Mutations in a minibinder designed against a SUKH-1 family protein

An isoleucine in a loop of the target, a SMI1/KNR4 family (SUKH-1) protein from Chitinophagaceae, lay against both interface helices of a 90-residue minibinder. All structures and binding effects described here were computed rather than measured.

Target sequence: MKSYLEKLAKNFTPSIPATHDGIAEAERHFNISFPTDYKEFLLFTNGLEGEVDDGYLVLWSAKELIELNTTYHVTEFIEQIIIFGSDGAEEAFAFDISGTQPSIVKLPFIGMGYIPNEKLADTFEAFLLQKI

Starting binder sequence: MKRKKITIEVNGKEYKIYVEEDDDEDEDDFKDLAEELGESVDRYVDKIEEIFKSEEDQKKEPFQIPILILVFQDTIKRKQRRRRRRRRKQ

A model of the two together, with the target as the first chain:
Amino acid sequence: MKSYLEKLAKNFTPSIPATHDGIAEAERHFNISFPTDYKEFLLFTNGLEGEVDDGYLVLWSAKELIELNTTYHVTEFIEQIIIFGSDGAEEAFAFDISGTQPSIVKLPFIGMGYIPNEKLADTFEAFLLQKI
Amino acid sequence: MKRKKITIEVNGKEYKIYVEEDDDEDEDDFKDLAEELGESVDRYVDKIEEIFKSEEDQKKEPFQIPILILVFQDTIKRKQRRRRRRRRKQ
């Protein structure tokens, strides 16, 4: 088990793991291949929610990726962004897929595409380690 | 379970956000939470009105209001669960 997942398990109770098919369905929907570390996270726990030092963390399940990016009309406001979680309130966490490798950004749900994104990390693992 | 209504106004139109008070929730805790969210709603309504001033941008405004409603409903439900969990750990 990767060391960052061991640290995660100490701070959060894992849910039922995602299936490989569930992850593949999300990858087909977005027409991309998710980062390996993010897929390993989903295979460890299919989403997660809880308190963190500087607030709250919500990470969506593989099915919620499809449903909520559709519900929030993300592609109507901004290109090359896939939201995967939130702070439990008004701020979303997302993959920015505009570069050669996906990076992690923060953006508001309200005003999406009109307010500049904030880069948080180069990888999902680095982002998680910042939060836990 | 009680259902509360928060009324918001965006560019002269009224919208209603419905939130539910949990049966286990202290009435004062729910009032504090609703007031906090109402103040946040006011700030975001101001942002929406500023962002979507032009006629072209106003075509996208109708998508922003459902998003605002969903975010607030989700936020209050999560904060209610967090307060309930903290009470049980005492």
């Amino acid at each position: 088990m990767k060391s960052y997942l061991e640290k995660l398990a100490k701070n959060f109770t894992p849910s039922i793991p995602a299936t490989h098919d569930g992850i593949a369905e999300a990858e087909r929907h977005f027409n991309i291949s998710f980062p390996t570390d993010y897929k390993e996270f989903l295979l460890f726990t299919n989403g997660l929610e809880g308190e963190v030092d500087d607030g709250y963390l919500v990470l969506w399940s593989a099915k919620e990726l499809i449903e909520l990016n559709t519900t929030y009309h993300v592609t109507e406001f901004i290109e090359q962004i896939i939201i995967f979680g939130s702070d439990g309130a008004e701020e979303a966490f997302a993959f920015d897929i505009s570069g050669t490798q996906p990076s992690i950004v923060k953006l508001p749900f309200i005003g999406m595409g009109y307010i500049p994104n904030e880069k948080l990390a180069d990888t999902f693992e680095a982002f998680l380690l910042q939060k836990i | 379970m009680k259902r509360k209504k928060i009324t918001i106004e965006v560019n002269g139109k009224e919208y209603k956000i419905y939130v539910e008070e949990d049966d286990d929730e202290d009435e004062d805790d729910f009032k504090d939470l609703a007031e906090e969210l109402g103040e946040s709603v006011d700030r975001y309504v101001d942002k929406i009105e500023e962002i979507f001033k032009s006629e072209e941008d106003q075509k996208k405004e109708p998508f922003q209001i459902p998003i605002l409603i969903l975010v607030f409903q989700d936020t209050i439900k999560r904060k209610q669960r967090r307060r309930r969990r903290r009470r049980r750990k005492q």

That isoleucine, Ile110, belonged to a largely nonpolar target surface that included Tyr72, Phe77, Phe109 and Tyr114. The binder's first helix met Glu90, Ile110 and Tyr114. Its second helix ran from the target's His73 and Phe77 to the strands bearing Glu49, Glu51 and Tyr56, where it presented a series of arginines. Each round tested a binder mutation against the reference, the best design up to that point, beginning with the starting design.

Round 1 tested Arg82→His in the second helix, where the arginine formed a salt bridge with target Glu51 and lay against Tyr56. Predicted binding was sharply reduced. The mutant could not be placed reliably on the target. Histidine is shorter and mostly neutral, so it probably could not sustain the charge pairing.

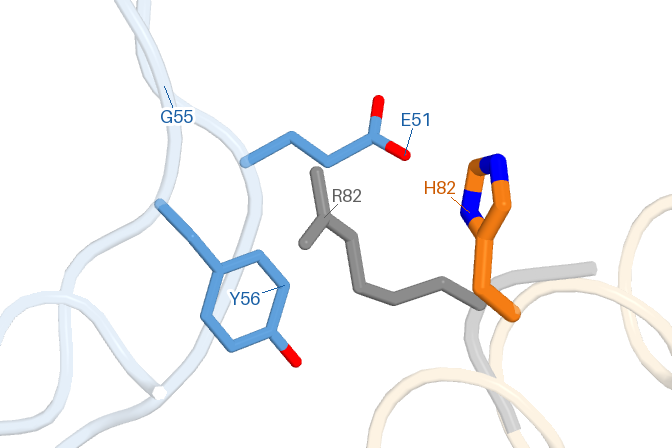
Arg82→His near target Glu51, Gly55 and Tyr56, with the old side chain gray, the new one orange and target residues blue. Here and below, any dashes link polar atoms that lie close in one sampled model; the description keeps to bonds found in a majority of the models.

In round 2, Arg86→Asn replaced another salt-bridge partner of target Glu51. Predicted affinity was essentially unchanged, and the reference stayed. Asn86 made no lasting contact, and binder Asp57 no longer rested on target Tyr114. The bridge seemed dispensable, perhaps because Arg82 also served Glu51.

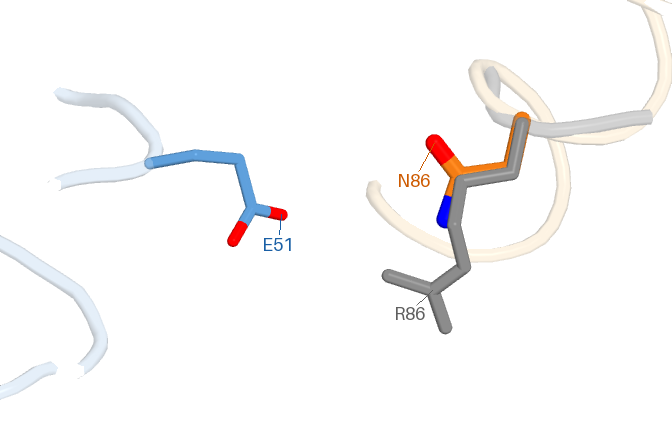
Arg86→Asn with target Glu51.

Leu70→Phe, in round 3, altered a second-helix residue that only grazed target Thr71 and Tyr72. The mutation had little effect on predicted binding and was not kept. The ring settled against the target's Leu68 and Tyr72, suggesting that this edge of the site had room for bulk but did not reward it.

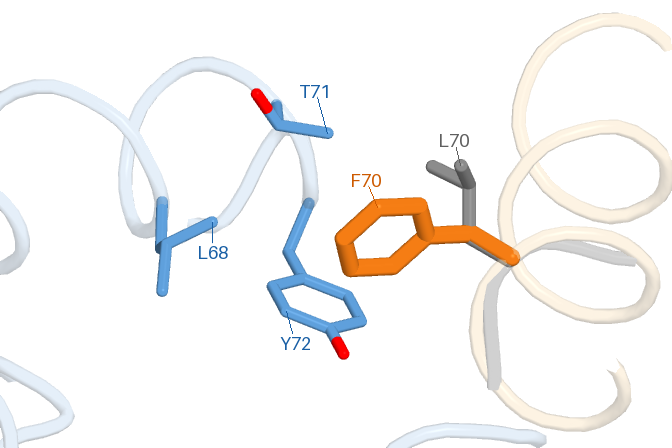
Leu70→Phe with target Leu68, Thr71 and Tyr72.

Round 4 introduced Phe63→Ile where the second helix rested on target His73 and Phe77. Predicted affinity increased, and the mutant became the reference. Ile63 kept both partners, while binder Ile67 traded its contact with target Phe109 for one with His73. A smaller aliphatic side chain may have let the helix sit more comfortably against these rings.

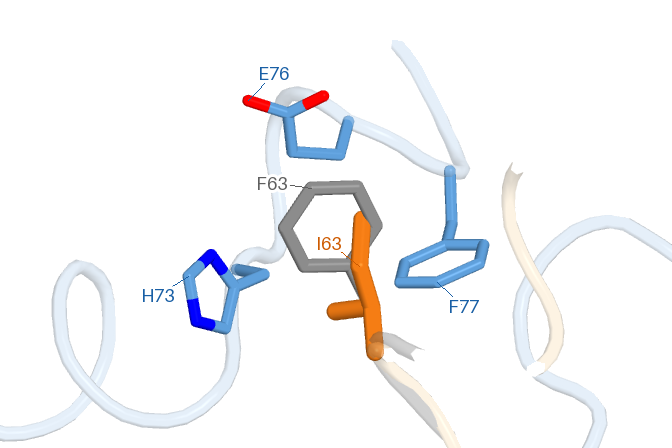
Phe63→Ile with target His73, Glu76 and Phe77.

Gln64→Asn followed in round 5. The glutamine lay against target Phe77 and hydrogen-bonded to the backbone of Gly111. This mutation was expected to reduce affinity greatly, and no dependable bound arrangement emerged. Asparagine has the same amide on a side chain one carbon shorter, so reach to the target's backbone was probably what mattered.

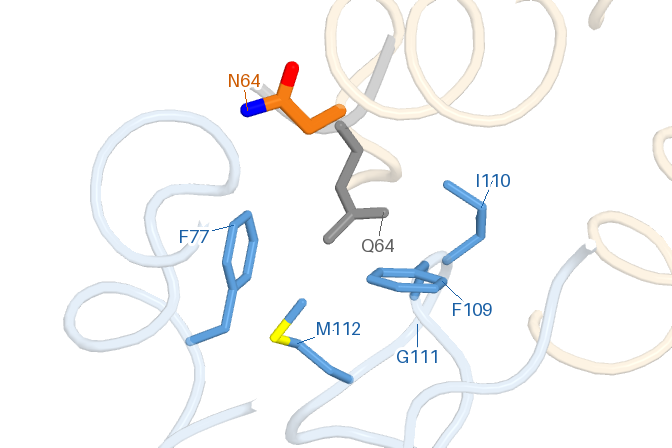
Gln64→Asn with target Phe77 and the loop from Phe109 to Met112.

In round 6, Lys60→Ile replaced a second-helix lysine that touched target Phe77 and hydrogen-bonded to the backbone of Glu76. Predicted binding was reduced. Ile60 lay against target Tyr114 instead. Binder Asp57 lost its hold on Tyr114 and Ile63 left His73, although binder Ile51 and Ile67 gained contacts with target Ile115 and Phe77, respectively. Lysine combines a long nonpolar stem with a hydrogen-bonding tip, and isoleucine apparently could not replace that combination.

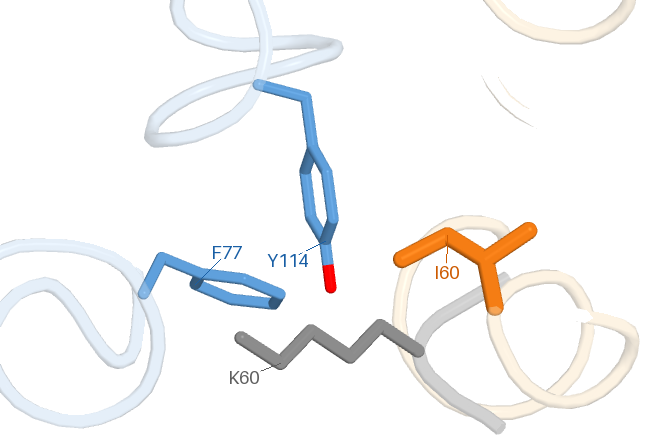
Lys60→Ile with target Phe77 and Tyr114, the old binder superimposed on the new pose.

Round 7 revisited the residue facing target His73 and Phe77 with Ile63→Leu. Predicted affinity held roughly level, so isoleucine remained. Leu63 touched both rings and also Glu76, while binder Ile67 moved from target His73 to Phe77 and Phe109. The position seemed to accept either branching pattern in an aliphatic side chain of this size.

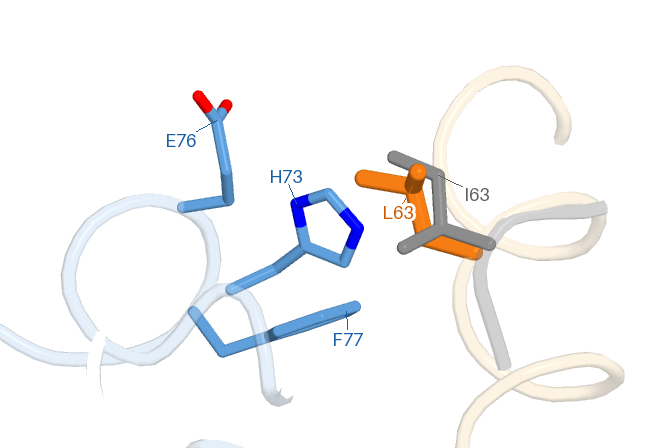
Ile63→Leu with target His73, Glu76 and Phe77.

Pro66→Glu, in round 8, replaced a second-helix proline that had no persistent contact with the target. Predicted binding was improved, and the mutation joined Ile63 in the reference. Glu66 hydrogen-bonded to target His73, and binder Ile67 gained contacts with Phe77 and Phe109, while binder Asp57 lost its packing against Tyr114. Proline lacks the backbone NH used in helical hydrogen bonding, so its removal may have mattered more than the new side chain did.

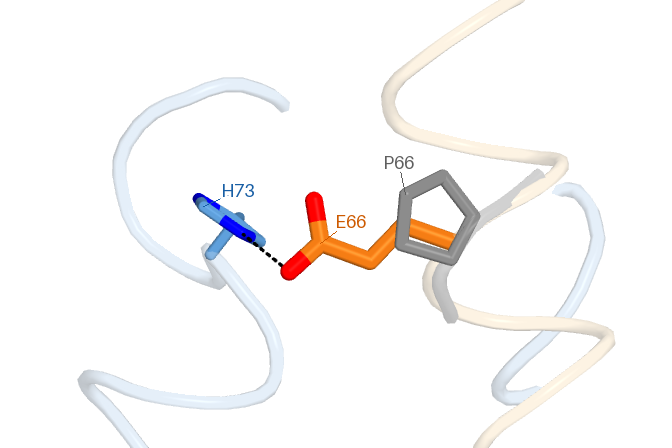
Pro66→Glu with target His73.

Round 9 examined Arg85→His, at a second-helix residue that hydrogen-bonded to target Tyr56. Predicted binding was about the same, and the arginine was retained. His85 formed no regular contact, which suggested that this hydrogen bond near the end of the interface contributed little.

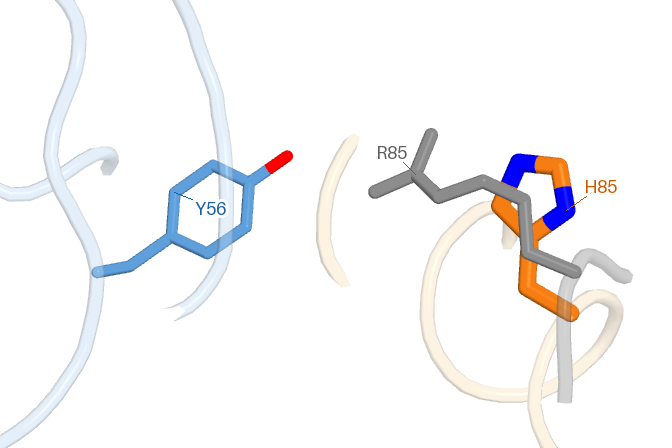
Arg85→His with target Tyr56.

In round 10, Arg43→Leu changed a first-helix residue with no lasting target contact. The mutation was expected to enhance affinity and was carried forward alongside Ile63 and Glu66. Leu43 did not engage the target either, so the contacts did not explain the gain. An effect on the binder's own packing or charge was possible.

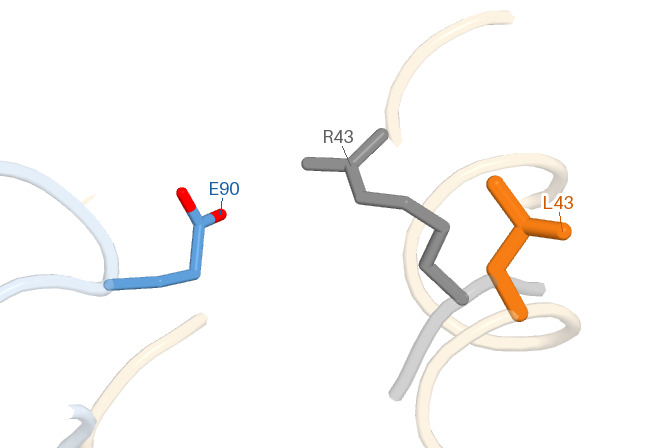
Arg43→Leu with target Glu90.

Round 11 tested Ile48→Phe, where the first helix leaned on target Ile110. Predicted affinity scarcely moved, and the reference stood. Phe48 kept that contact. Binder Tyr44 and Asp57 gained hydrogen bonds to target Glu90 and Tyr114, respectively, and Gln64 packed against Gly111. Meanwhile, binder Phe72 left Ile110, and Arg78 lost packing against target Glu49 and Tyr56. These gains and losses may have offset one another.

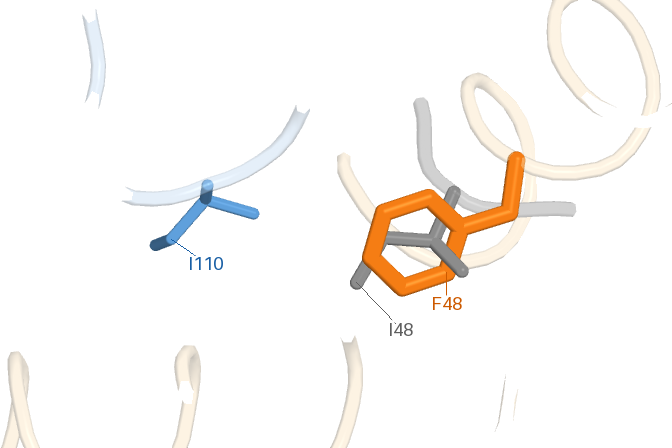
Ile48→Phe with target Ile110.

Leu68→Phe, in round 12, enlarged a second-helix residue of the binder that also contacted target Ile110. Predicted affinity decreased. Phe68 still reached Ile110, but binder Phe72 lost the contacts it had in the reference with Glu90 and Ile110. The added ring probably crowded its neighbor away from the target.

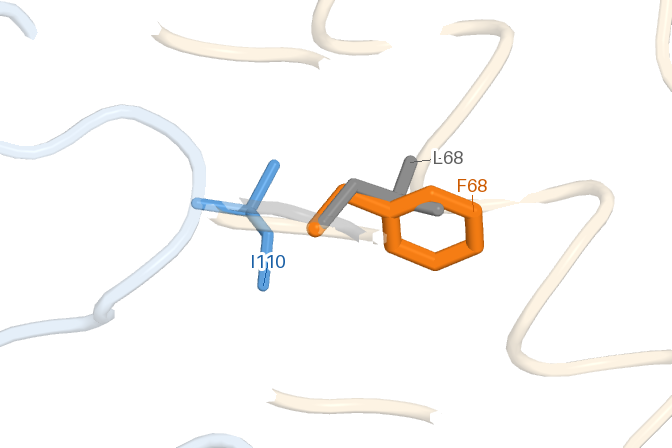
Binder Leu68→Phe with target Ile110.

Round 13 made Val71→Leu in the middle of the second helix, where the valine nestled among target Tyr72, Glu90, Phe109 and Ile110. The result was a reduction in predicted binding. Leu71 lost Tyr72, binder Phe72 lost Glu90 and Ile110, and binder Thr75 lost Ala89. New contacts from binder Lys47 to target Ile110 and from binder Phe52 to target Phe77 did not compensate. The space appeared to fit valine closely, with a longer side chain disturbing the packing around it.

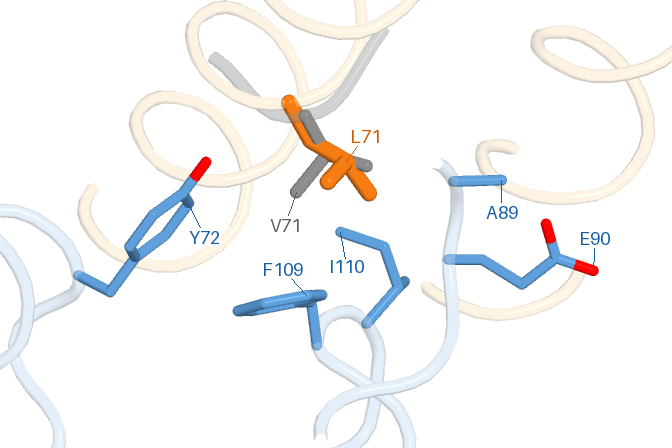
Val71→Leu with target Tyr72, Ala89, Glu90, Phe109 and Ile110.

In round 14, Lys47→Ile replaced a first-helix lysine that just brushed target Ile115. No clear change in predicted affinity followed, and the mutation was set aside. Ile47 remained equally marginal, although binder Gln64 gained a hydrogen bond to the backbone of target Met112 and a contact with Tyr114. Position 47 was probably too peripheral for a nonpolar side chain to help.

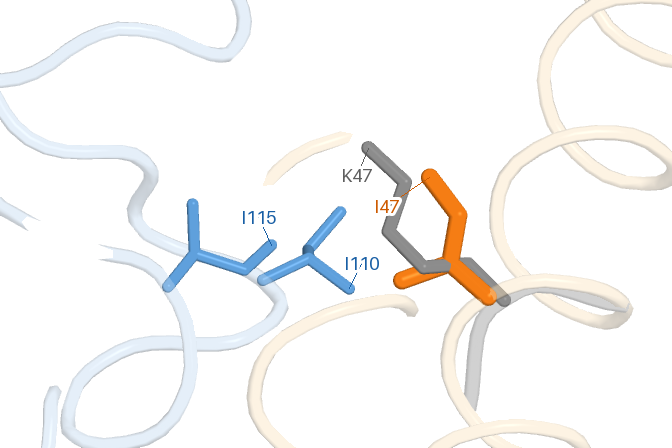
Lys47→Ile with target Ile110 and Ile115.

Round 15 returned with Leu70→Pro to the leucine that skimmed target Thr71 and Tyr72. Predicted affinity decreased steeply. The complex could no longer be modelled with confidence. Since leucine made little contact and phenylalanine had been tolerated, the likely cause was distortion of the helix immediately before binder Val71.

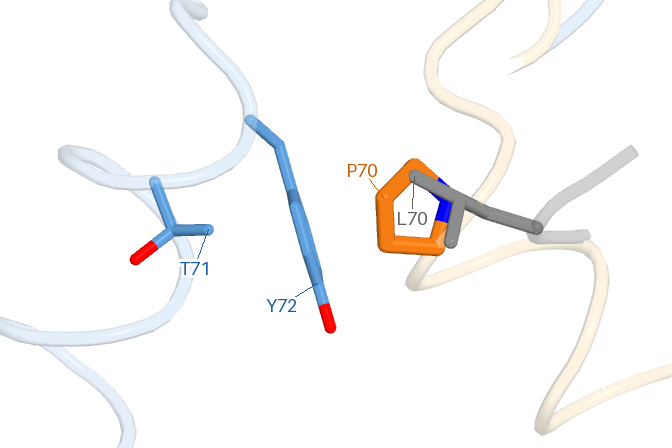
Leu70→Pro with target Thr71 and Tyr72.

Glu55→Leu, in round 16, lay in the binder loop between the two helices, where the glutamate had no consistent target contact. Predicted binding was greatly reduced. Leu55 made no stable contact either, but the binder shifted on the target. Its Ile48, Phe52 and Lys60 lost their respective contacts with Ile110, Tyr114 and the Glu76 backbone, while binder Leu68 met target Phe77 and binder Asp74 met target Tyr72. The effect seemed indirect, possibly arising from a change in how the loop positioned the helices.

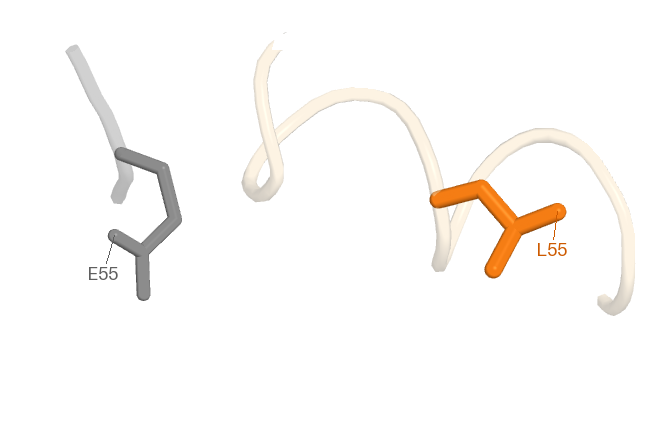
Glu55→Leu, with the old binder superimposed on the new pose and no target residue near enough to draw.

Round 17 tried Lys60→Leu at the lysine that engaged target Phe77 and the Glu76 backbone. This mutation was expected to reduce affinity. Leu60 made only glancing contact with target Ile110, binder Gln64 lost its hydrogen bond to Gly111, and binder Phe72 left Ile110. Together with the isoleucine result, this suggested that lysine's length and polar tip helped to hold this end of the helix in place.

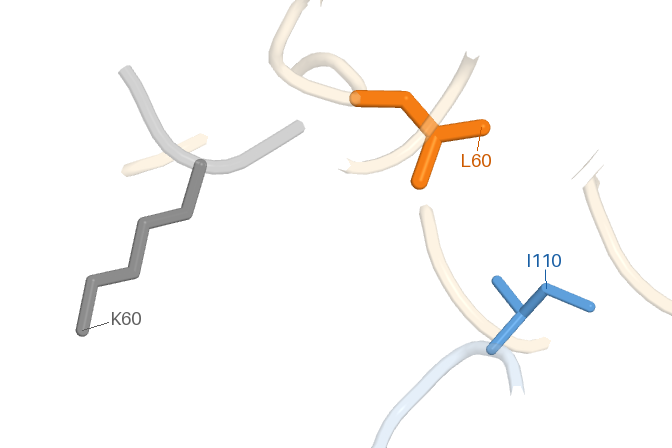
Lys60→Leu with target Ile110, the old binder superimposed on the new pose.

In round 18, Tyr44→His changed a first-helix ring that lay against target Glu90 and Ile110. Predicted binding was effectively unchanged, so tyrosine stayed. His44 preserved both contacts. Binder Ser40 and Gln64 gained hydrogen bonds to target Glu90 and the Met112 backbone, respectively, while binder Arg78 left Tyr56. Either ring seemed adequate for this partly polar spot.

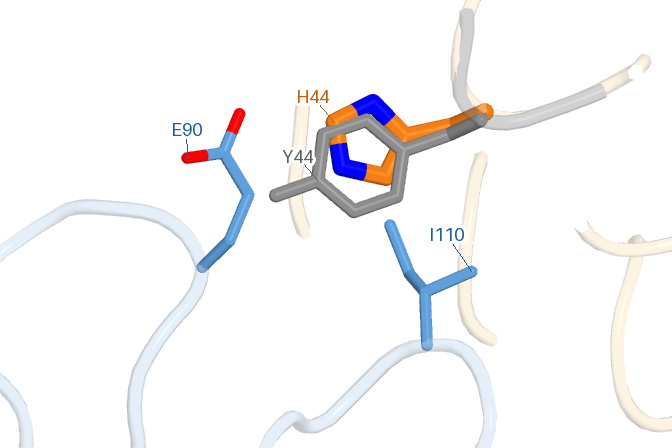
Tyr44→His with target Glu90 and Ile110.

Round 19 tested Glu66→Asp, shortening a side chain that by then made only faint contact with target His73. Predicted affinity remained much as before, and glutamate was kept. Asp66 had no sustained target contact, and binder Gln64 gained a hydrogen bond to the backbone of target Met112. This tolerance supported the inference that the earlier gain at position 66 came mainly from removing proline.

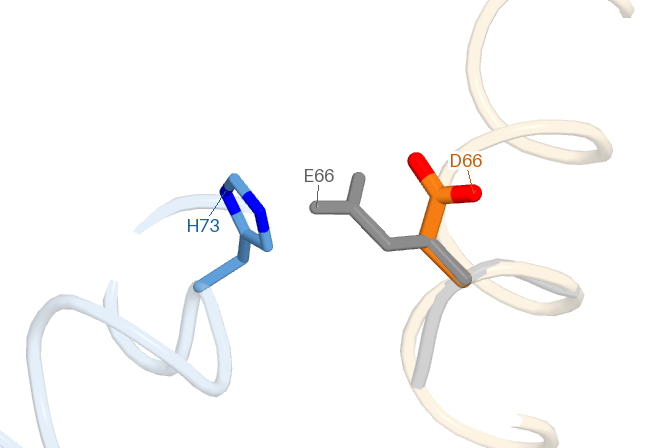
Glu66→Asp with target His73.

The best design overall was the reference established in round 10, carrying Arg43→Leu/Phe63→Ile/Pro66→Glu. Its predicted binding was greatly improved over the starting design, and its interface was modelled with confidence.

Final binder sequence: MKRKKITIEVNGKEYKIYVEEDDDEDEDDFKDLAEELGESVDLYVDKIEEIFKSEEDQKKEPIQIEILILVFQDTIKRKQRRRRRRRRKQ

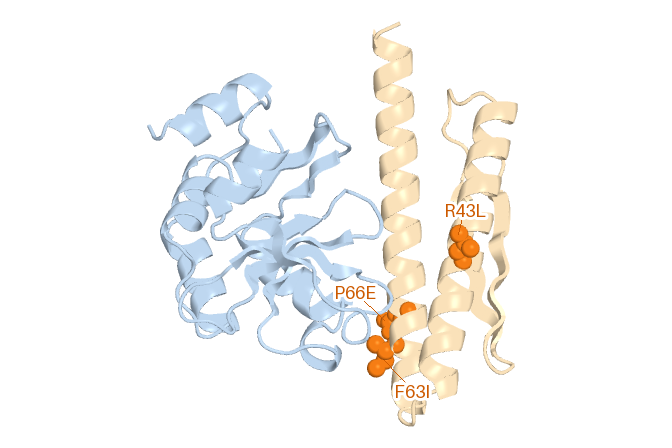
The final complex, with the target pale blue, the binder pale orange and the side chains that differ from the start shown as orange spheres.

Overall, the predictions favored an unbroken helix with closely fitted nonpolar side chains across the target's Tyr72, Phe77, Phe109 and Ile110. On the binder, this meant isoleucine or leucine at 63, leucine at 68 and valine at 71, accompanied by Ile67 and Phe72, which were not varied. The first helix completed the nonpolar face with tyrosine or histidine at 44 and isoleucine or phenylalanine at 48, while its untested Ile51 and Phe52 covered target Tyr114.

The favored polar anchors were long side chains: binder Lys60 reaching the target's Glu76 backbone, Gln64 reaching the Gly111 backbone, and Arg82 pairing with Glu51. Binder Arg78 and Arg81 paired with target Glu49 but were not tested, whereas Arg85 and Arg86 could each be replaced. Away from direct contact, leucine was preferred to arginine at 43, for reasons that remained unclear. The predictions disfavored proline at 66 or 70, extra bulk at 63, 68 or 71, leucine in place of the loop's Glu55, and shorter or purely nonpolar substitutes for the polar anchors.